Fitting a nanobody to a UPF0235 protein

How does a binder grip a surface where greasy side chains, opposite charges and bare backbone lie side by side? Covering nonpolar atoms releases water, but a polar group that loses its water needs a new partner. That is the problem posed by two helices and their neighbouring loops and strand in GX455_09535, a UPF0235 protein from Phycisphaerae.

Target sequence: MIRSGSEQSDSPALLTVKVVPGSSRTQVAGKLGDMIKIKIAAPPEKGKANECLIDFLSETLGCRRHDIQLVRGQSQPVKQLQIAGLSLETIRQRLGLPNAD

Starting nanobody: QVQLQESGGGLVQPGGSLRLSCAASGSISNANGVGWYRQAPGKQREPVAISTKFAGTNYAEPVKGRFTISRDNAQNKVYLQMNSLKPEDTAVYYCWLFSRSGGEDSWGQGTQVTVSS

The two are predicted to dock like this:
Amino acid sequence: MIRSGSEQSDSPALLTVKVVPGSSRTQVAGKLGDMIKIKIAAPPEKGKANECLIDFLSETLGCRRHDIQLVRGQSQPVKQLQIAGLSLETIRQRLGLPNAD
Amino acid sequence: QVQLQESGGGLVQPGGSLRLSCAASGSISNANGVGWYRQAPGKQREPVAISTKFAGTNYAEPVKGRFTISRDNAQNKVYLQMNSLKPEDTAVYYCWLFSRSGGEDSWGQGTQVTVSS
């Protein structure tokens, strides 16, 4: 069954983010080219920022954690995630970003 | 699914102000996001002002400093205060709401804003 929120996408969307760790609040900080900047309120320990990012995206996008898979950049500030069940357009919309130019 | 209805559009001179209102048929207190989009003739619908849980409030670059989104949870309303209006702001303005518990996005039918001498 096809869930609402993506009319024409059967493939996982590929989302590229730049993580800014050590922030006081987790929030979307805007765009950087094709990337989305996200400030993460997590300890600097490896893995904690990734957990926080996945929790944040799950809550913000209204999808389950298992719909989000970190596929590149586990140890890097620039990360790529696959998000099942949502188009990239819907993801950007729910992230509250003004249109990319 | 929550139903949305916009009001407050109209004809206004350049430099003028309008306040758009969006009435929701149900509670908006737990909405993940609320916002305003617009669509000018012959163009795609574009975001104007979006406020999301934990993501804060974001404005499209052409409206920064002139437009302000706000909400009244007790009355289930979302507002867009539009100041210093320009002819390029002429569009149909749509209210948007997303709630995780609702499972889907809700859109209003739109209200026309026309900025012209």
């Amino acid at each position: 069954m096809i869930r609402s929120g993506s009319e024409q996408s059967d493939s996982p969307a590929l989302l590229t983010v730049k993580v800014v760790p050590g922030s006081s609040r987790t929030q979307v900080a805007g765009k950087l080219g094709d990337m989305i900047k996200i400030k993460i309120a997590a300890p600097p320990e490896k893995g904690k920022a990734n957990e926080c990012l996945i929790d944040f995206l799950s809550e913000t996008l209204g999808c389950r954690r298992h719909d989000i898979q970190l596929v590149r950049g586990q140890s890097q500030p620039v990360k790529q995630l696959q998000i099942a069940g949502l188009s990239l357009e819907t993801i950007r919309q729910r992230l509250g970003l003004p249109n990319a130019d | 699914q929550v139903q949305l209805q916009e009001s407050g559009g109209g004809l206004v001179q350049p430099g003028g102000s309008l306040r758009l209102s969006c009435a929701a048929s149900g509670s908006i207190s737990n909405a993940n996001g609320v916002g305003w989009y617009r669509q000018a003739p012959g163009k795609q619908r574009e975001p104007v002002a979006i406020s999301t849980k934990f993501a804060g409030t974001n404005y499209a670059e052409p409206v920064k400093g002139r437009f302000t989104i706000s909400r009244d949870n007790a009355q289930n309303k979302v507002y867009l205060q539009m100041n210093s209006l320009k002819p390029e702001d002429t569009a149909v303005y749509y209210c948007w709401l997303f709630s995780r518990s609702g499972g889907e996005d809700s859109w209003g039918q739109g209200t026309q804003v026309t900025v012209s001498s």

The structures and binding effects here, however plausible, are computed predictions and have not been measured. Numbering runs sequentially along each chain, without an antibody scheme, and residues are the binder's unless called the target's. Each design modifies the running best, initially the starting nanobody, and only improvements are carried forward.

1. Q: Phe54 in CDR2 rests against the target's Phe56 and Glu59. Does the F54N variant retain, exceed or fall short of the predicted binding of the running best? A: It falls far short, with no reliable binding pose. Small, polar asparagine probably cannot replace the ring's broad contact with the helix.

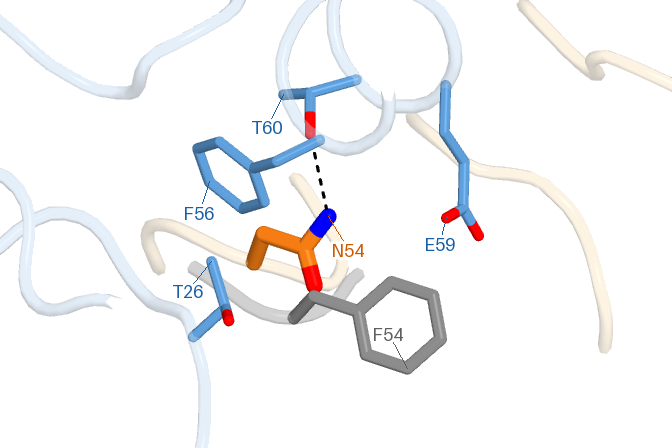
F54N near target Thr26, Phe56, Glu59 and Thr60, with the old side chain gray, the new one orange and target residues blue. Dashes in these pictures mark polar contacts in a single prediction; the discussion ignores those that don't recur across predictions.

2. Q: In CDR2, Ala55 touches the target's Val28, while Thr57 has no steady partner. Claim: A55G/T57A is a better predicted binder than the running best. Agree or disagree? A: Agree, and it becomes the running best. Neither new residue makes steady contact, so contacts do not explain the gain. Smaller residues may let the loop settle, but neither substitution can be credited alone.

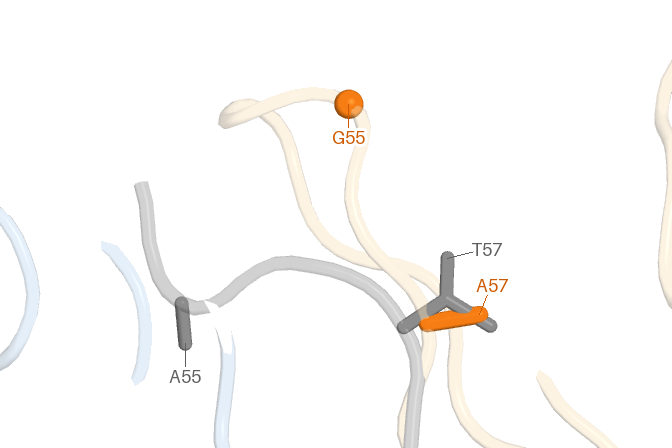
A55G/T57A, with the old binder laid onto the new pose and no target residue close enough to draw.

3. Q: Arg100 in CDR3 hydrogen-bonds to the backbone of target Ser58 and touches target Gly62. Is R100Q worth synthesizing for tighter binding? A: No, it is predicted to bind worse. Glutamine lies against the target's Glu59 and Gly62 but loses the hydrogen bond. Removing a positive charge beside acidic Glu59 probably hurts too.

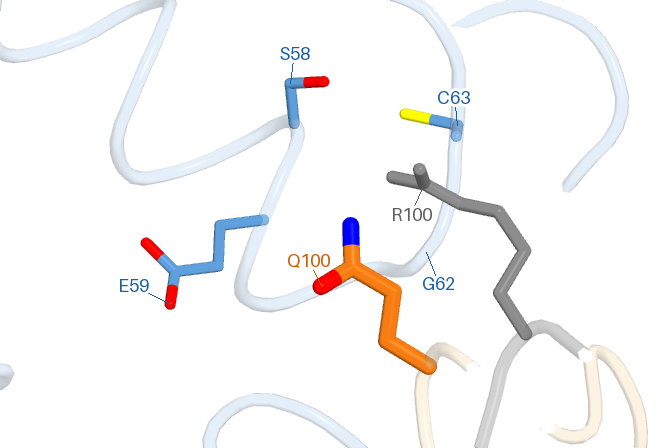
R100Q near target Ser58, Glu59, Gly62 and Cys63.

4. Q: Asn58 in CDR2 hydrogen-bonds to the backbone of target Gly96, and Asp105 in CDR3 forms a salt bridge with target Arg94. Is it correct to say that N58Y/D105E outperforms the running best? A: Incorrect; it is predicted to underperform badly, and no convincing complex emerges. Tyrosine is much bulkier and glutamate carries its charge farther out, so either could upset a closely spaced polar contact.

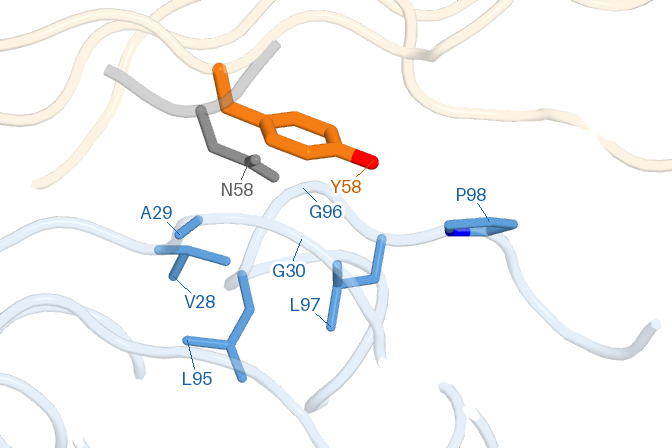
N58Y near target Val28, Leu95, Gly96, Leu97 and Pro98.

5. Q: Gly55 has no steady target contact. Does G55L retain, exceed or fall short of the running best's predicted binding? A: It falls short. Yet leucine reaches the target's Val28, Gly96 and Leu97, and Phe54 gains contact with target Thr60. More contact need not mean a better fit: the loop may prefer glycine's flexibility and small size.

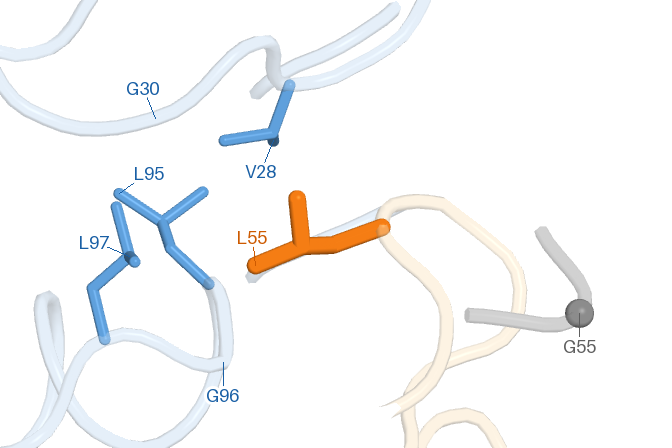
G55L near target Val28, Gly96 and Leu97, with the old binder laid onto the new pose.

6. Q: Thr52 in CDR2 has no steady partner, while Phe98 in CDR3 lies against the target's Leu61 and Arg94. Claim: T52D/F98L binds better than the running best. Agree or disagree? A: Disagree; it is predicted to bind far worse, without a dependable pose. Aspartate may be costly to strip of water, and leucine lacks phenylalanine's flat face. Either could be responsible.

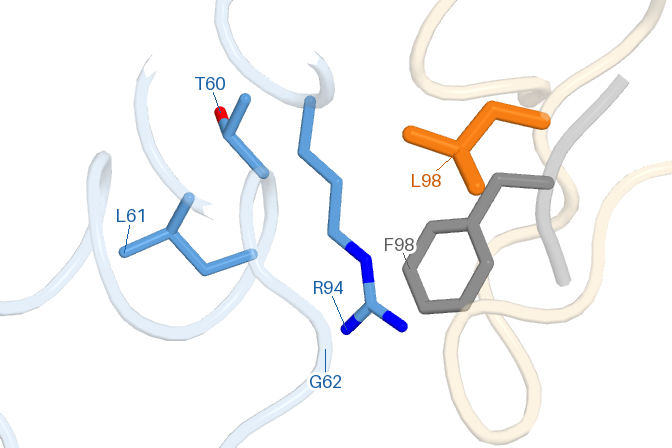
F98L near target Thr60, Leu61, Gly62 and Arg94.

7. Q: Neither Ala57 nor CDR3's Glu104 steadily touches the target. Is A57T/E104R worth making for tighter binding? A: No, its predicted binding is weaker. The new residues find no steady partners either, leaving the loss unexplained by contacts. Restoring threonine may undo part of the earlier gain, but the charge reversal could matter as well.

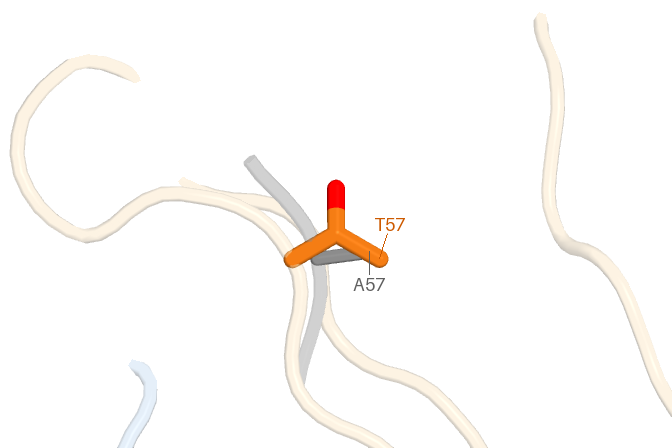
A57T, with the old binder laid onto the new pose and no target residue close enough to draw.

8. Q: Asn32 in CDR1 hydrogen-bonds to the backbone of target Glu59, and Ile50 in CDR2 sits against target Gly96. Is it correct that N32K/I50G outperforms the running best? A: Incorrect; the prediction is far worse, with no credible docking. Lysine may be too long for the backbone bond, and glycine removes the nonpolar side chain at position 50 altogether.

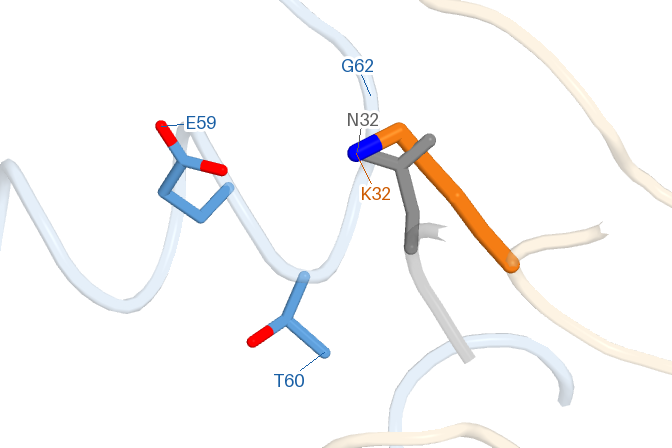
N32K near target Glu59, Thr60 and Gly62.

9. Q: Asn32 bonds to the backbone of target Glu59, while Phe54 covers that residue and target Phe56. Does N32A/F54R retain, exceed or fall short of the running best's predicted binding? A: It falls far short. Arg54 forms a salt bridge with target Glu59, but Ala32 only grazes the target's Glu59 and Thr60, and Asn58 loses its bond to target Gly96. The new charge pair apparently cannot repay the lost ring and backbone bonds.

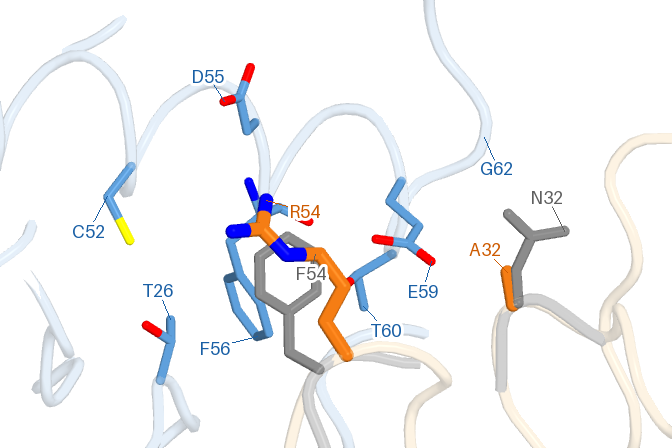
N32A/F54R near target Thr26, Phe56, Glu59 and Thr60.

10. Q: Arg100 meets the target's Ser58 backbone and Gly62. Claim: R100L is a better binder than the running best. Agree or disagree? A: Disagree; modelled binding is worse. The pose shifts, leaving leucine against target Glu59 with no charge or hydrogen bond to offer. As with glutamine, the loss suggests that this position prefers a cation.

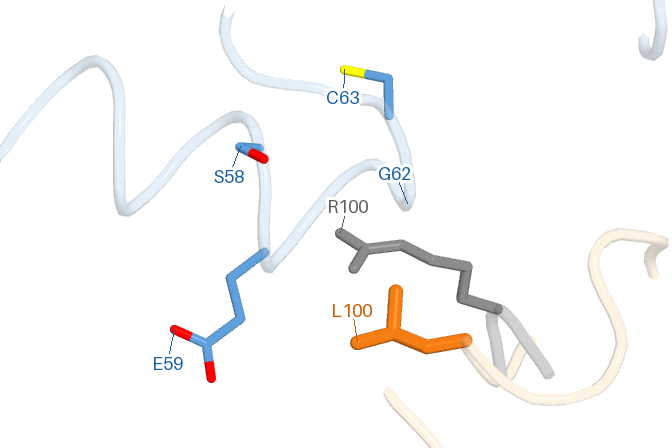
R100L near target Ser58, Glu59, Gly62 and Cys63.

11. Q: Asn32 supplies a hydrogen bond to the backbone of target Glu59. Is N32F worth synthesizing for tighter binding? A: No, it is predicted to bind far worse and finds no reliable pose. Here position 32 changes alone. A ring cannot make that bond and may crowd the helix, so a compact polar side chain seems to be needed.

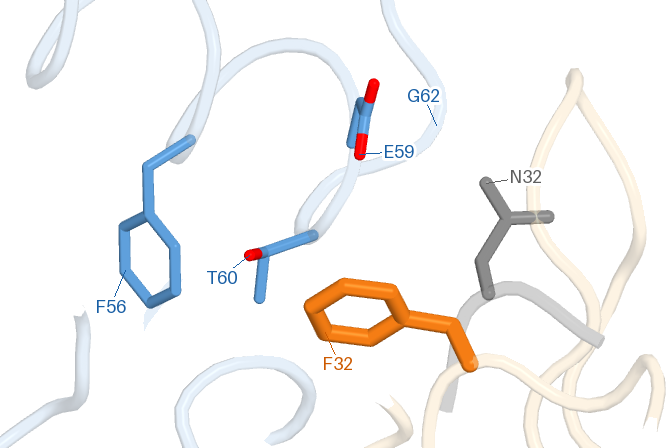
N32F near target Phe56, Glu59, Thr60 and Gly62.

12. Q: Ile50 leans on the target's Gly96. Is it correct that I50V outperforms the running best? A: Correct, it is predicted to bind better and becomes the running best. Valine keeps the same contact with one carbon fewer. It may fit more comfortably against the target's backbone, though the contacts show no difference.

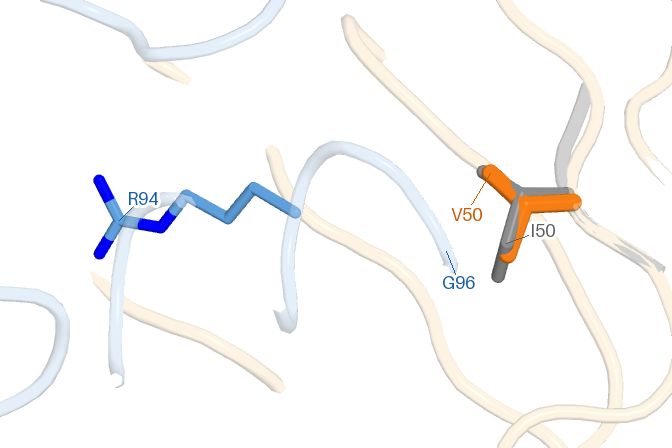
I50V near target Arg94 and Gly96.

13. Q: Val50 touches target Gly96, and Glu104 has no steady partner. Does V50I/E104G retain, exceed or fall short of the running best's predicted binding? A: It roughly retains it, so Val50 and Glu104 stay. Isoleucine still meets target Gly96, and Gly104 makes no steady contact. Gln44 gains a hydrogen bond to target Asn99, while Arg100 loses its bond to target Ser58. Either valine's advantage is modest or the glycine offsets its loss.

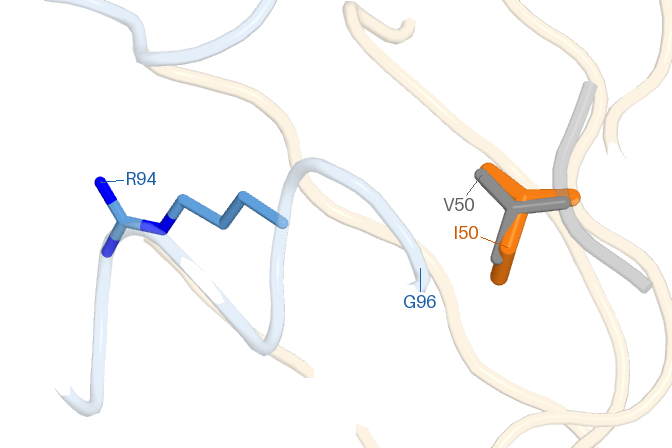
V50I near target Arg94 and Gly96.

14. Q: Glu104 makes no lasting contact with the target. Claim: E104T binds better than the running best. Agree or disagree? A: Disagree; the prediction is about equal, and the substitution is dropped. Threonine finds no steady partner either, suggesting that this position contributes little directly.

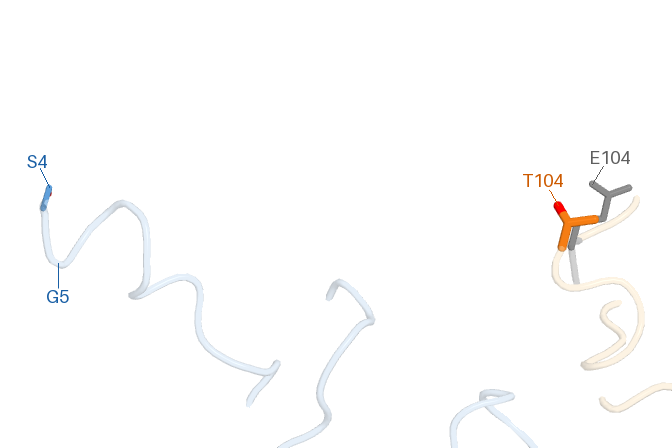
E104T near target Ser4 and Gly5.

15. Q: Trp96, at the base of CDR3, lies against the target's Arg94. Is W96Q worth making for tighter binding? A: No, predicted binding is far worse. Glutamine hydrogen-bonds to target Arg94, but the nanobody adopts a different pose. One hydrogen bond is probably a poor exchange for a broad aromatic surface beside arginine.

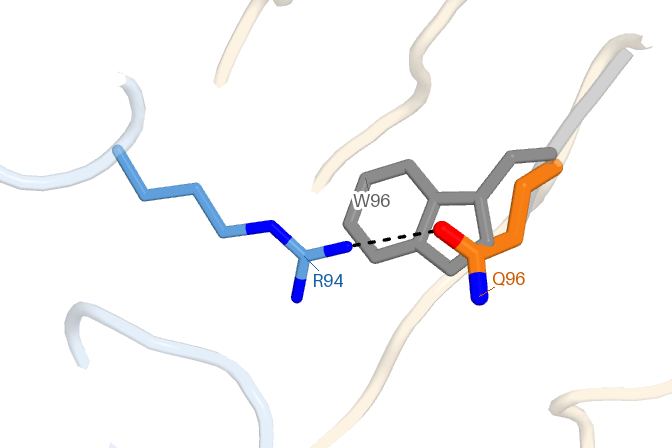
W96Q near target Arg94, with the old binder laid onto the new pose.

16. Q: Phe98 contacts the target's Leu61, Gly62 and Arg94, while Gly103 in CDR3 has no steady partner. Is it correct that F98R/G103M outperforms the running best? A: Incorrect; it is predicted to do far worse, with no trustworthy pose. Arginine would put a positive charge beside the target's own Arg94 and nonpolar Leu61. Methionine may also restrict the loop, so the cause remains unresolved.

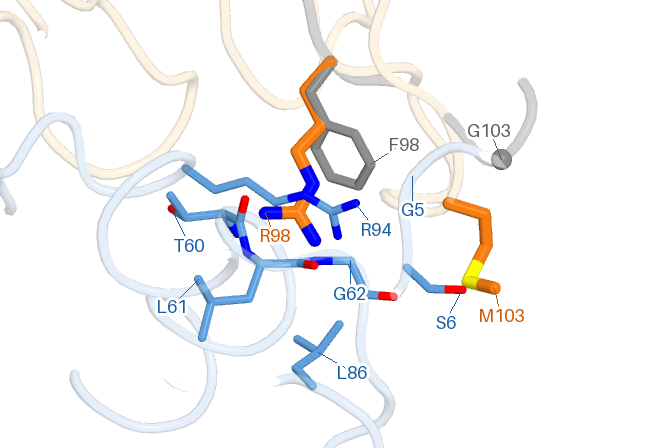
F98R/G103M near target Thr60, Leu61, Gly62 and Arg94, with the variant laid onto the earlier design's pose.

17. Q: Trp96 rests on target Arg94, and Gly103 lacks steady contact. Does W96F/G103V retain, exceed or fall short of the running best's predicted binding? A: It falls far short. Phe96 only brushes target Gln93, and Val103 only brushes target Arg94. Asn32 gains contact with target Gly62, but Lys53, Phe54 and Asn58 lose their contacts with the target's Glu59, Thr26 and Val28, respectively. The smaller ring or the stiffer loop may unsettle the wider interface.

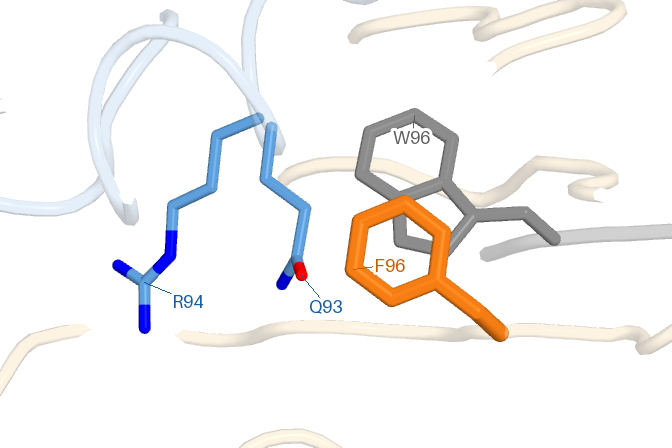
W96F near target Gln93 and Arg94.

18. Q: Thr52 just grazes the target's Phe56 and Thr60. Arg100 forms a salt bridge with target Glu59, touches target Gly62 and bonds to the backbone of target Ser58 and Cys63. Claim: T52L/R100K binds better than the running best. Agree or disagree? A: Agree, it is predicted to, and it becomes the running best. Leucine nestles against the target's Phe56 and Thr60, while lysine keeps the salt bridge and Gly62 contact without the backbone bonds. Lys53 loses its bridge to target Glu59, and Phe54 leaves target Thr26 and Phe56. Better nonpolar packing with the charge preserved could explain the gain, though neither substitution is tested alone.

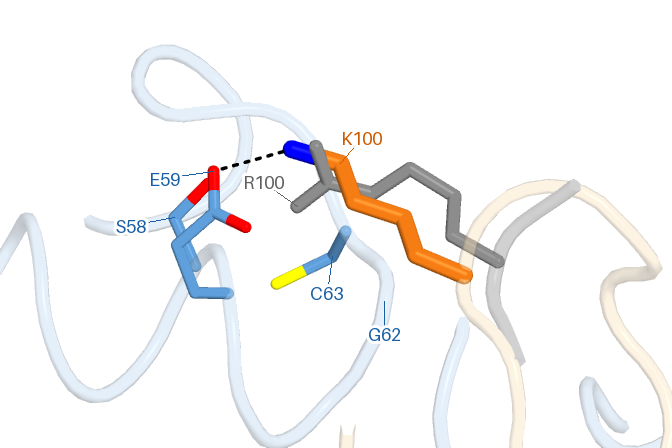
R100K near target Ser58, Glu59, Gly62 and Cys63.

19. Q: The backbone of Ala57 now hydrogen-bonds to target Gln27, and Phe98 meets the target's Leu61, Gly62 and Arg94. Is A57S/F98W worth synthesizing for tighter binding? A: No, it is predicted to bind far worse, with no convincing pose. Serine could in principle keep a backbone bond, so an oversized tryptophan is the likelier cause, but the pair does not prove it.

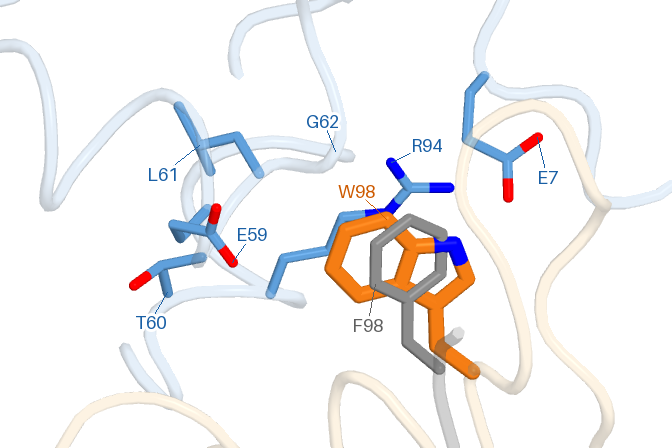
F98W near target Glu59, Thr60, Leu61, Gly62 and Arg94.

The overall best is design 18, carrying I50V/T52L/A55G/T57A/R100K. Its modelled interface is confident, and it is predicted to bind far better than the starting nanobody.

Final sequence: QVQLQESGGGLVQPGGSLRLSCAASGSISNANGVGWYRQAPGKQREPVAVSLKFGGANYAEPVKGRFTISRDNAQNKVYLQMNSLKPEDTAVYYCWLFSKSGGEDSWGQGTQVTVSS

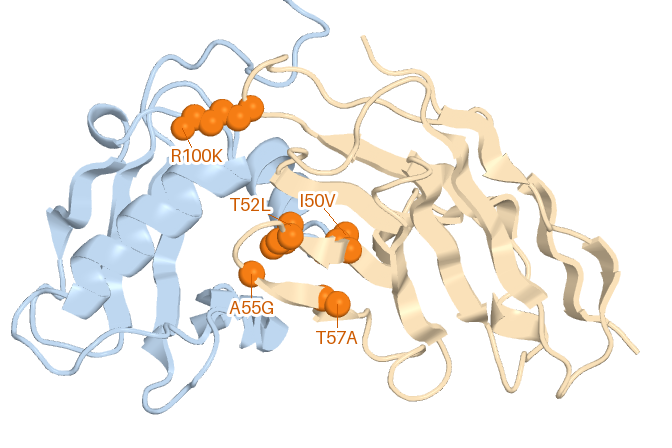
The final complex, with the target pale blue, the binder pale orange and side chains that differ from the start as orange spheres.

So what does this target want? Around its Glu59, the predictions favor a compact hydrogen-bonding residue at 32, an aromatic ring at 54 and a positive charge at 100, with Leu52 covering the target's Phe56 and Thr60. Around its Arg94, they favor Trp96 and Phe98, with Asp105 supplying the opposite charge. The evidence for Leu52, Phe98 and Asp105 comes only from paired substitutions.

Along the target's Gln93 to Pro98, the preferred model places small, nonpolar Val50 against target Gly96 and bonds Asn58 to the backbone of target Leu95, supported by framework Tyr37, Pro47 and Trp107. Positions 55 and 57 appear best kept small, while 104 tolerates some change. The predictions discourage bulk at 32 or 55, a neutral residue at 100, and trading the interface's aromatic rings for polar side chains, even ones that gain a hydrogen bond or salt bridge.